The target is chromosomal protein MC1, a small DNA-binding protein, here from an archaeon of the DPANN group.

Target sequence: MVKKFYIIRSGKNPKNSKDTEHVFTGASPRQAALKAAKRGYTNFMFRERGRRNSDGTVTIHVFKGSWKLVKYPRENKPSWLPDKIRMPVVKKVQTARVEEI

The site spans a lysine-rich helix, from Gln31 to Lys38, and a strand, loop and strand running from Trp67 to Pro88. The binder is a nanobody, and both chains are numbered sequentially, without an antibody numbering scheme.

Starting nanobody: EVQLVESGGGLVQAGGSLRLFCAASGFTLENYYMAWLRQAPGKRREWVALINDDGKTYYADSVKDRFTISRDNAKNTVSLQMNSLKPEDTAIYFCARIESEGYGLWGQGTQVTVSS

Structure prediction before any mutation:
Amino acid sequence: MVKKFYIIRSGKNPKNSKDTEHVFTGASPRQAALKAAKRGYTNFMFRERGRRNSDGTVTIHVFKGSWKLVKYPRENKPSWLPDKIRMPVVKKVQTARVEEI
Amino acid sequence: EVQLVESGGGLVQAGGSLRLFCAASGFTLENYYMAWLRQAPGKRREWVALINDDGKTYYADSVKDRFTISRDNAKNTVSLQMNSLKPEDTAIYFCARIESEGYGLWGQGTQVTVSS
């Protein structure tokens, strides 16, 4: 599986965003976003390192991150499993194309 | 495509050992809790072991100290080392990705048969 590098962008919106030093890896934007959510990022955006669209723009992926408790099958939760399992969850908010890196 | 594929099952004498492997493709397993479940003939599927995303492990009492779940995030695999096998361990063993919604992702399973 090929891992890609996603650079966190600072700023309030994709158009005015700038690269930071924070990078997450993943096979897809969603996989990288899950890692960011695990680290506590709640509203974030990133770009794939080294990737440009054919028109010269860069795609910025915008996510909302949180966590939630895992639901076990109702009939089958054994007592030895923890009552609460936290898993990161993400929601893709948008993608945007920007000219400036 | 996203999938899990179990392997390493087979026929083994009681007291013997087997190591099961679960290979994930289409996703990176390091962000997920992973589990092994098993289903013996005529019985409900039961949880055997769980490993969280940080490597903490949980086991059913019936397999504790005999089975070891582990993960290799670099190889994108989960494994189950099964020692001191008993005929009661005979089952189809399933690898599962734990989901925040829905039923989760499951493999097709691998048969383990322990003869006396």

Every structure and effect described here is a computed prediction, and no binding has been measured. Each design adds a pair of binder substitutions to the baseline, the best sequence so far, so an outcome belongs to the pair.

When introduced into the starting binder, N31V and Y32N in CDR1 are predicted to improve binding. The starting sequence has no reliable placement on the target, whereas the new Val31 rests against target Leu34, Lys35 and Lys38. A leucine and the hydrocarbon stems of lysines plausibly suit valine better than polar asparagine. Binder Asn32 makes no consistent contact. This design becomes the baseline.

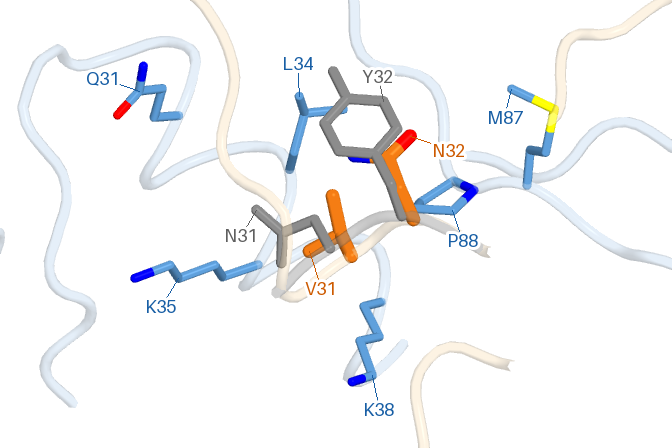
N31V and Y32N near target Leu34, Lys35 and Lys38, with old side chains in gray, new ones in orange and target residues in blue. Here and below, any dashes link polar atoms that lie close in one sampled model; the text counts only contacts that most of the models share.

In the computational screen, Y33N in CDR1 with D53V in CDR2 is predicted to strengthen binding greatly. Asn33 keeps the tyrosine's contact with target Ile85 and adds a hydrogen bond to the backbone of target Arg86. Val53 gives up the aspartate's salt bridge to target Lys38, but keeps the backbone hydrogen bond to it and now leans on target Trp67, a natural partner for a nonpolar side chain. Binder Asp54 switches its salt bridge from Lys38 to Arg86. These gains appear to outweigh a new, potentially repulsive approach of binder Arg71 to Lys38. Both substitutions join the baseline.

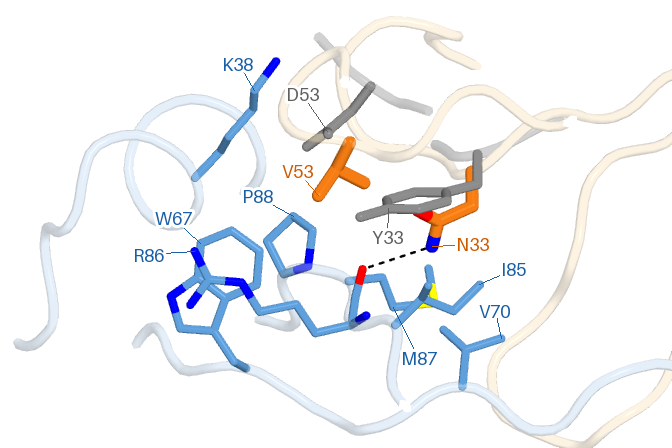
D53V and Y33N with target Lys38, Trp67, Ile85 and Arg86.

Predicted affinity for the E30D and V31D variant falls sharply. Binder Glu30 lies along target Lys35 and forms a salt bridge with it, while Asp30, one carbon shorter, keeps only the backbone hydrogen bond to target Lys38. Asp31 still meets target Leu34 but loses the valine's contacts with Lys35 and Pro88. Even beside a basic helix, a negative charge seems to help only where it can reach a partner.

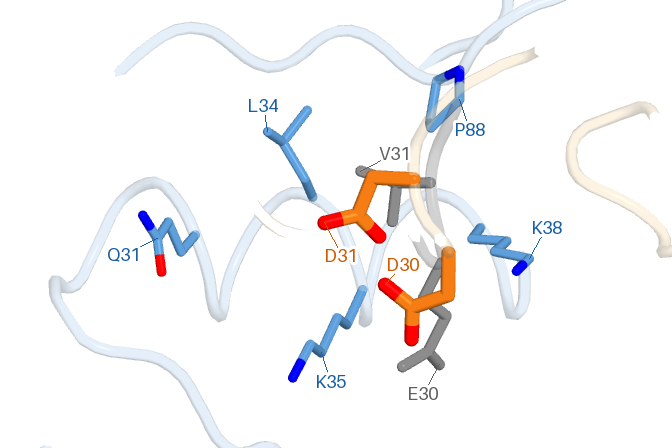
V31D and E30D with target Leu34, Lys35, Lys38 and Pro88.

Introducing E30D with N33Y is expected to impair binding severely. Asp30 again loses hold of target Lys35. The restored Tyr33 maintains both the contact with target Ile85 and the hydrogen bond to the Arg86 backbone, but the salt bridge from binder Asp54 to Arg86 disappears. E30D has now appeared in two poor designs, which casts suspicion on it without isolating it.

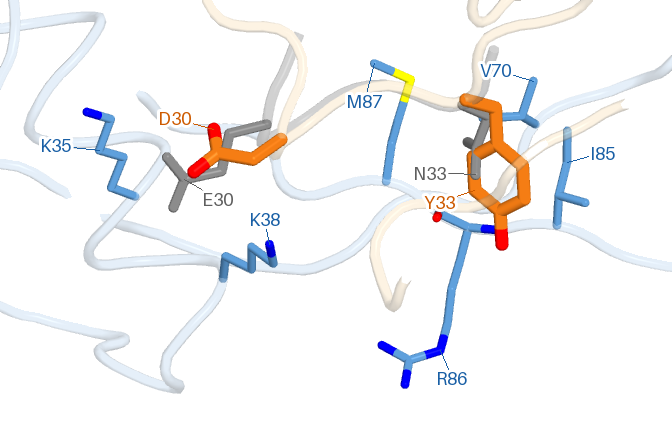
N33Y and E30D with target Lys35, Lys38, Ile85 and Arg86.

The screen predicts that L50F and Y58G, both in CDR2, weaken binding. Binder Leu50 sits against target Leu81, Pro82 and Ile85. Phenylalanine trades Ile85 for Tyr72 and Trp80, while binder Ile98 picks up Ile85. Binder Tyr58 covers target Trp80 and Pro82, both good partners for an aromatic ring, whereas glycine only grazes Trp80.

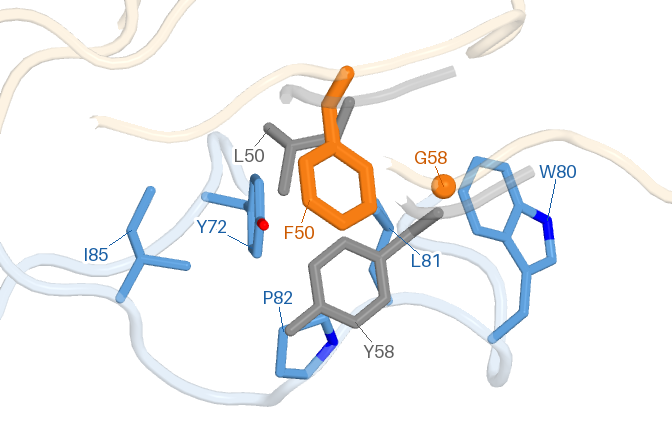
L50F and Y58G with target Tyr72, Trp80, Leu81, Pro82 and Ile85.

Computed affinity for the L50F and Y59N variant stays about the same. Here Phe50 reproduces the leucine's contacts, and binder residue 59 only brushes target Trp80 as either tyrosine or asparagine. Since phenylalanine can evidently be accommodated, the previous loss more likely comes from removing Tyr58. The baseline is retained.

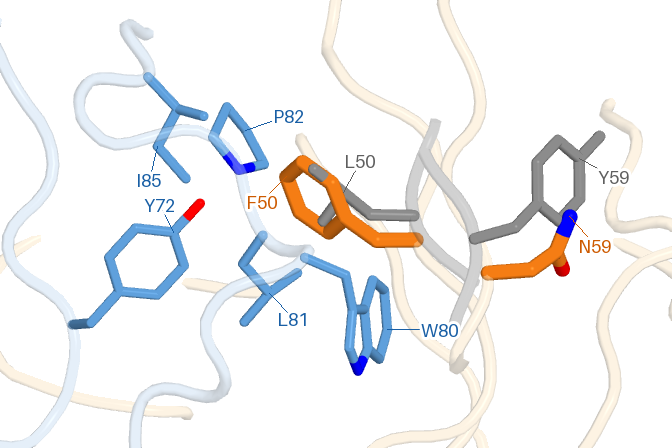
L50F and Y59N with target Trp80, Leu81, Pro82 and Ile85.

Placed in the baseline, V53A and the CDR3 substitution I98S are predicted to impair binding greatly. Ala53 preserves the valine's contacts and also meets target Pro88. Small, polar Ser98, however, loses the isoleucine's packing against target Val70 and Pro73, and binder Asn33 loses its hydrogen bond to the Arg86 backbone. New contacts elsewhere, including a salt bridge from binder Glu30 to target Lys38, do not compensate. The lost hydrophobic bulk at position 98 is the likelier cause.

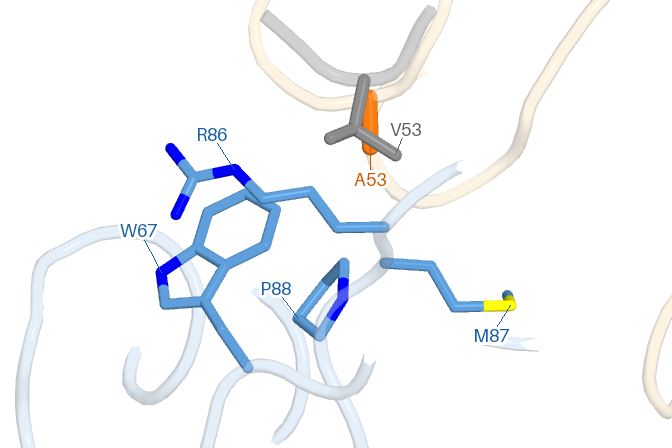
V53A with target Trp67, Arg86, Met87 and Pro88.

In the screen, Y58K with S100P is predicted to weaken binding drastically. The binder no longer settles into a dependable position, so the new contacts cannot be read. Lysine removes the ring that covers target Trp80 and Pro82. Proline constrains the CDR3 backbone where Ser100 fits against target Lys68 and Met87. Either could be responsible.

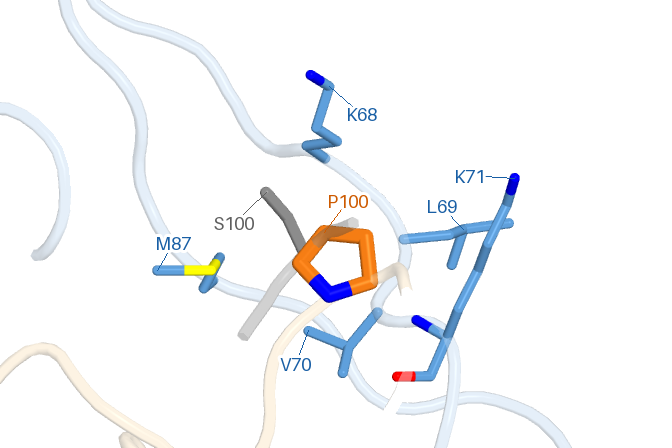
S100P, with the variant laid onto the baseline pose, near target Lys68, Lys71 and Met87.

Predicted affinity for the F27Y and L50Y variant goes down. Binder residue 27 hardly reaches target Gln31 with either ring. Tyr50 holds target Leu81 and Ile85 but loses Pro82, and a new backbone hydrogen bond between binder Thr28 and Gln31 does not offset the change. Given that phenylalanine can be tolerated at position 50, the extra hydroxyl may be unwelcome in this nonpolar patch.

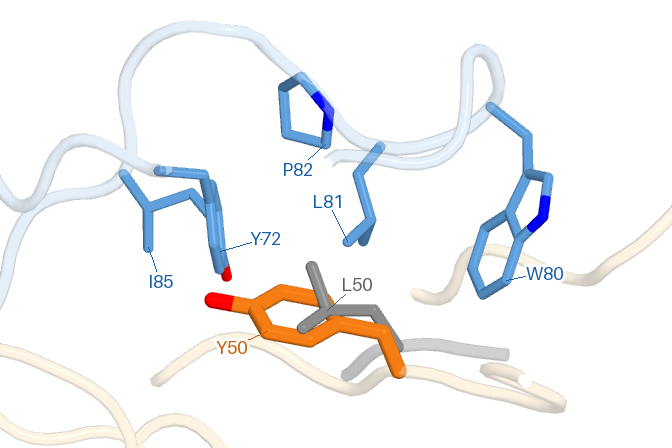
L50Y with target Leu81, Pro82 and Ile85.

When introduced together, Y58M and S100Y are expected to impair binding severely. Again, no trustworthy placement emerges. Methionine is hydrophobic but lacks the flat face that Tyr58 offers target Trp80 and Pro82, and tyrosine may be too large for the serine's spot beside target Lys68 and Met87. The two effects cannot be separated.

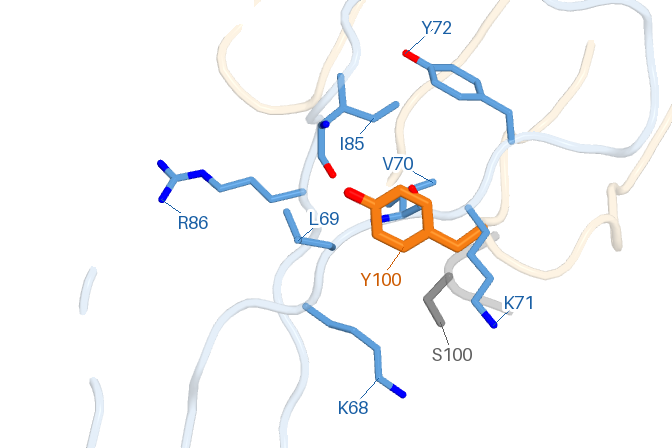
S100Y, with the variant laid onto the baseline pose, near target Lys68, Val70 and Lys71.

The screen predicts weaker binding for N33L with S100V. Leu33 contacts target Val70 and Ile85, but its side chain cannot hydrogen bond to the Arg86 backbone, and the salt bridge from binder Asp54 to Arg86 is also lost. Val100 keeps target Met87, leaves Lys68 and forms a main-chain hydrogen bond with target Lys71. CDR1 gains contacts with the helix, yet these seem to be worth less than the grip on Arg86.

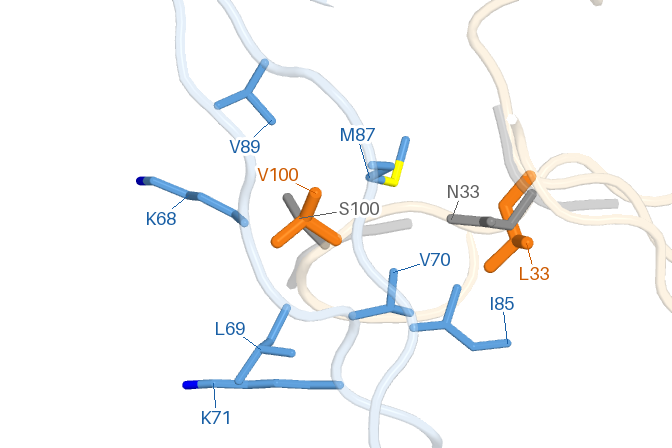
S100V and N33L with target Lys68, Val70, Lys71, Ile85 and Met87.

Modelled affinity for the Y59H and S100G variant is essentially unchanged. His59 stays at the fringe of target Trp80. Gly100 gives up the serine's contacts with target Lys68 and Met87 and only skims Val70 and Lys71, while binder Val53 gains a contact with target Arg86. Smallness may therefore matter more at position 100 than the serine's particular contacts. The baseline stands.

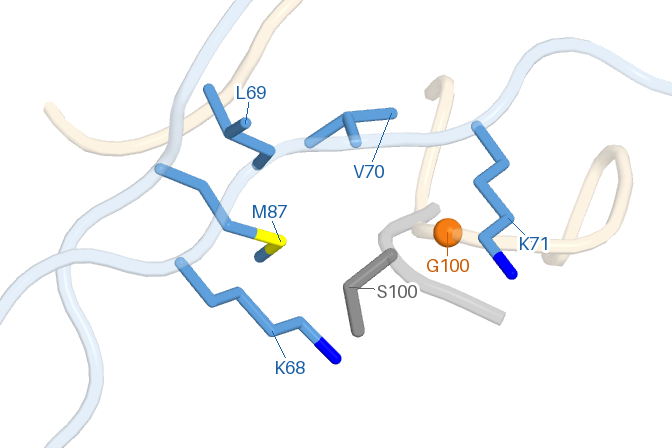
S100G with target Lys68, Val70, Lys71 and Met87.

Introduced into the baseline, L50P and I98V are predicted to impair binding heavily, leaving no reliable pose. Proline removes the leucine that meets target Leu81, Pro82 and Ile85, and may distort the binder strand it occupies. Valine shortens the side chain that reaches target Val70 and Pro73. Both changes trim hydrophobic contact points, and their shares of the loss are unknown.

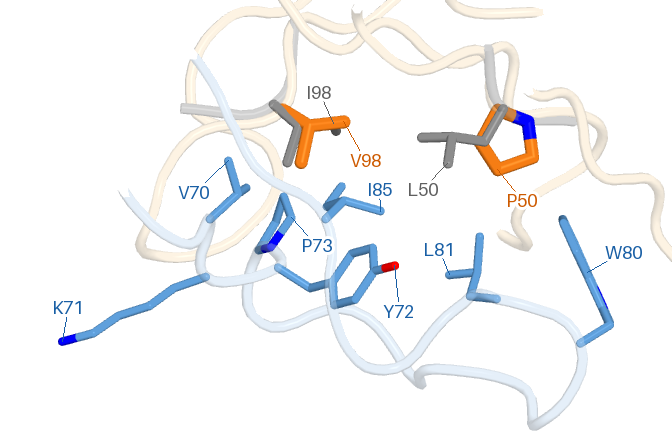
I98V and L50P, with the variant laid onto the baseline pose, near target Val70, Pro73, Leu81 and Ile85.

In the screen, N33H with G102D is predicted to weaken binding. His33 keeps the asparagine's interactions and adds target Met87. In CDR3, Gly102 lightly touches target Lys71, Tyr72 and Pro73, and aspartate retains only the touch on Pro73, forming no salt bridge. Binder Ser100 loses target Lys68, but CDR2 gains packing, so the contacts do not clearly explain the decline.

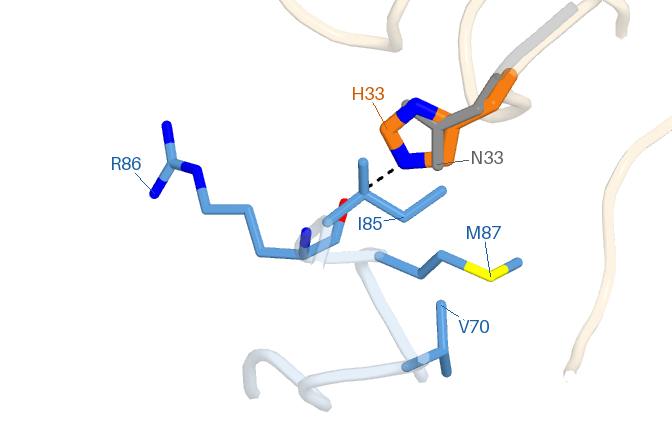
N33H with target Ile85, Arg86 and Met87.

Predicted affinity for the T28L and G104L variant goes up. Both original residues lie just at the edge of contact. Leu28 in CDR1 now packs against target Gln31 and Lys35, Leu104 in CDR3 rests on target Pro73, and binder Ile98 gains target Ile85. The longer nonpolar side chains probably fill gaps at two edges of the interface. This design becomes the baseline.

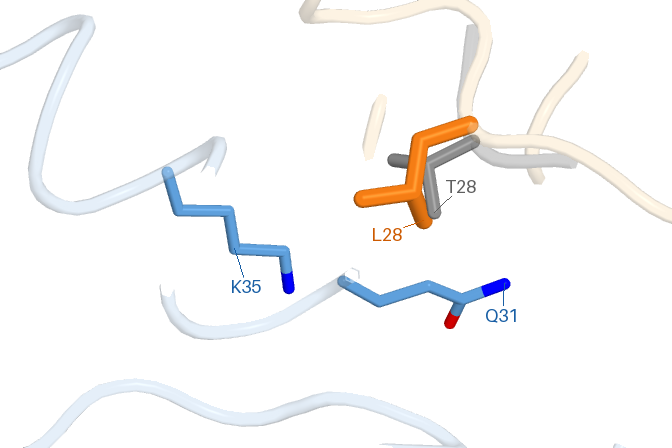
T28L with target Gln31 and Lys35.

When added to this baseline, G26S and D54E have no appreciable predicted effect on binding. Binder residue 26 has no persistent target contact in either form. Glu54 preserves the salt bridge to target Arg86 and also reaches Trp67, while binder Val53 gains target Met87 and Pro88. The added packing brings no evident benefit, and neither substitution is kept.

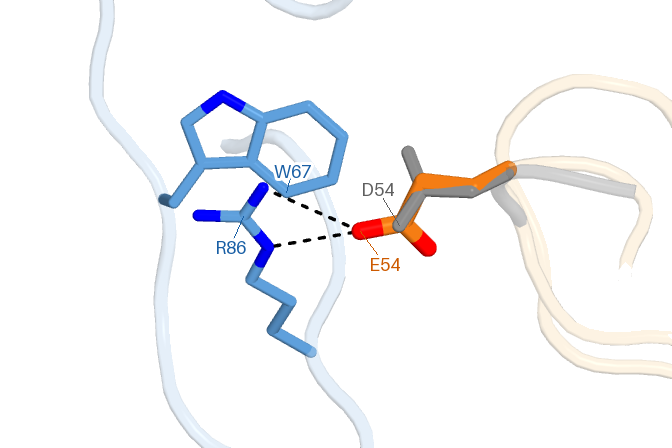
D54E with target Trp67 and Arg86.

The screen predicts that D54Q with G102L weakens binding greatly. Neutral Gln54 cannot form the salt bridge and scarcely touches target Arg86, while Leu102 makes only glancing contacts with target Tyr72, Pro73 and Ile85. The binder shifts, separating its Trp47 from Pro73 and breaking the main-chain hydrogen bond that Ser100 makes with target Lys71 in this baseline. Lost charge, added bulk or both could drive the movement.

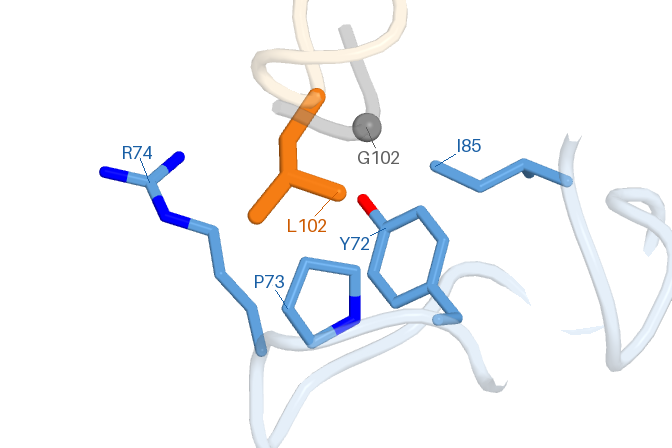
G102L, with the old binder laid onto the new pose, near target Tyr72, Pro73 and Ile85.

The best design overall carries T28L, N31V, Y32N, Y33N, D53V and G104L. It has a confidently modelled interface and is predicted to bind far better than the starting nanobody.

Final sequence: EVQLVESGGGLVQAGGSLRLFCAASGFLLEVNNMAWLRQAPGKRREWVALINVDGKTYYADSVKDRFTISRDNAKNTVSLQMNSLKPEDTAIYFCARIESEGYLLWGQGTQVTVSS

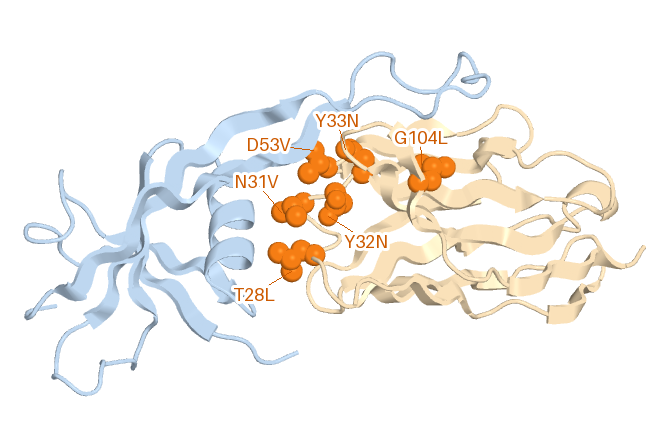
The final complex, with the target in pale blue, the binder in pale orange and side chains that differ from the start as orange spheres.

The predictions favor a binder that combines nonpolar packing with well-placed acids. Against the target helix, they favor leucine at binder position 28 and valine at 31, with a glutamate at 30 long enough to reach Lys35. Around target Ile85 and Arg86, they favor asparagine at 33 for a backbone hydrogen bond and either acid at 54 for a salt bridge, with valine at 53 meeting Trp67. The ring-rich target loop from Pro73 to Pro82 is best served by the binder's framework Trp47, leucine or phenylalanine at 50, tyrosine at 58 and leucine at 104, with isoleucine at 98 alongside.

Binder positions 26 and 59 appear tolerant, while 100 and 102 are best kept small. Although each was tried only in pairs, the changes to avoid are aspartate at 30 or 31, a neutral residue at 54, loss of the ring at 58, a smaller side chain at 98, and proline at 50 or 100.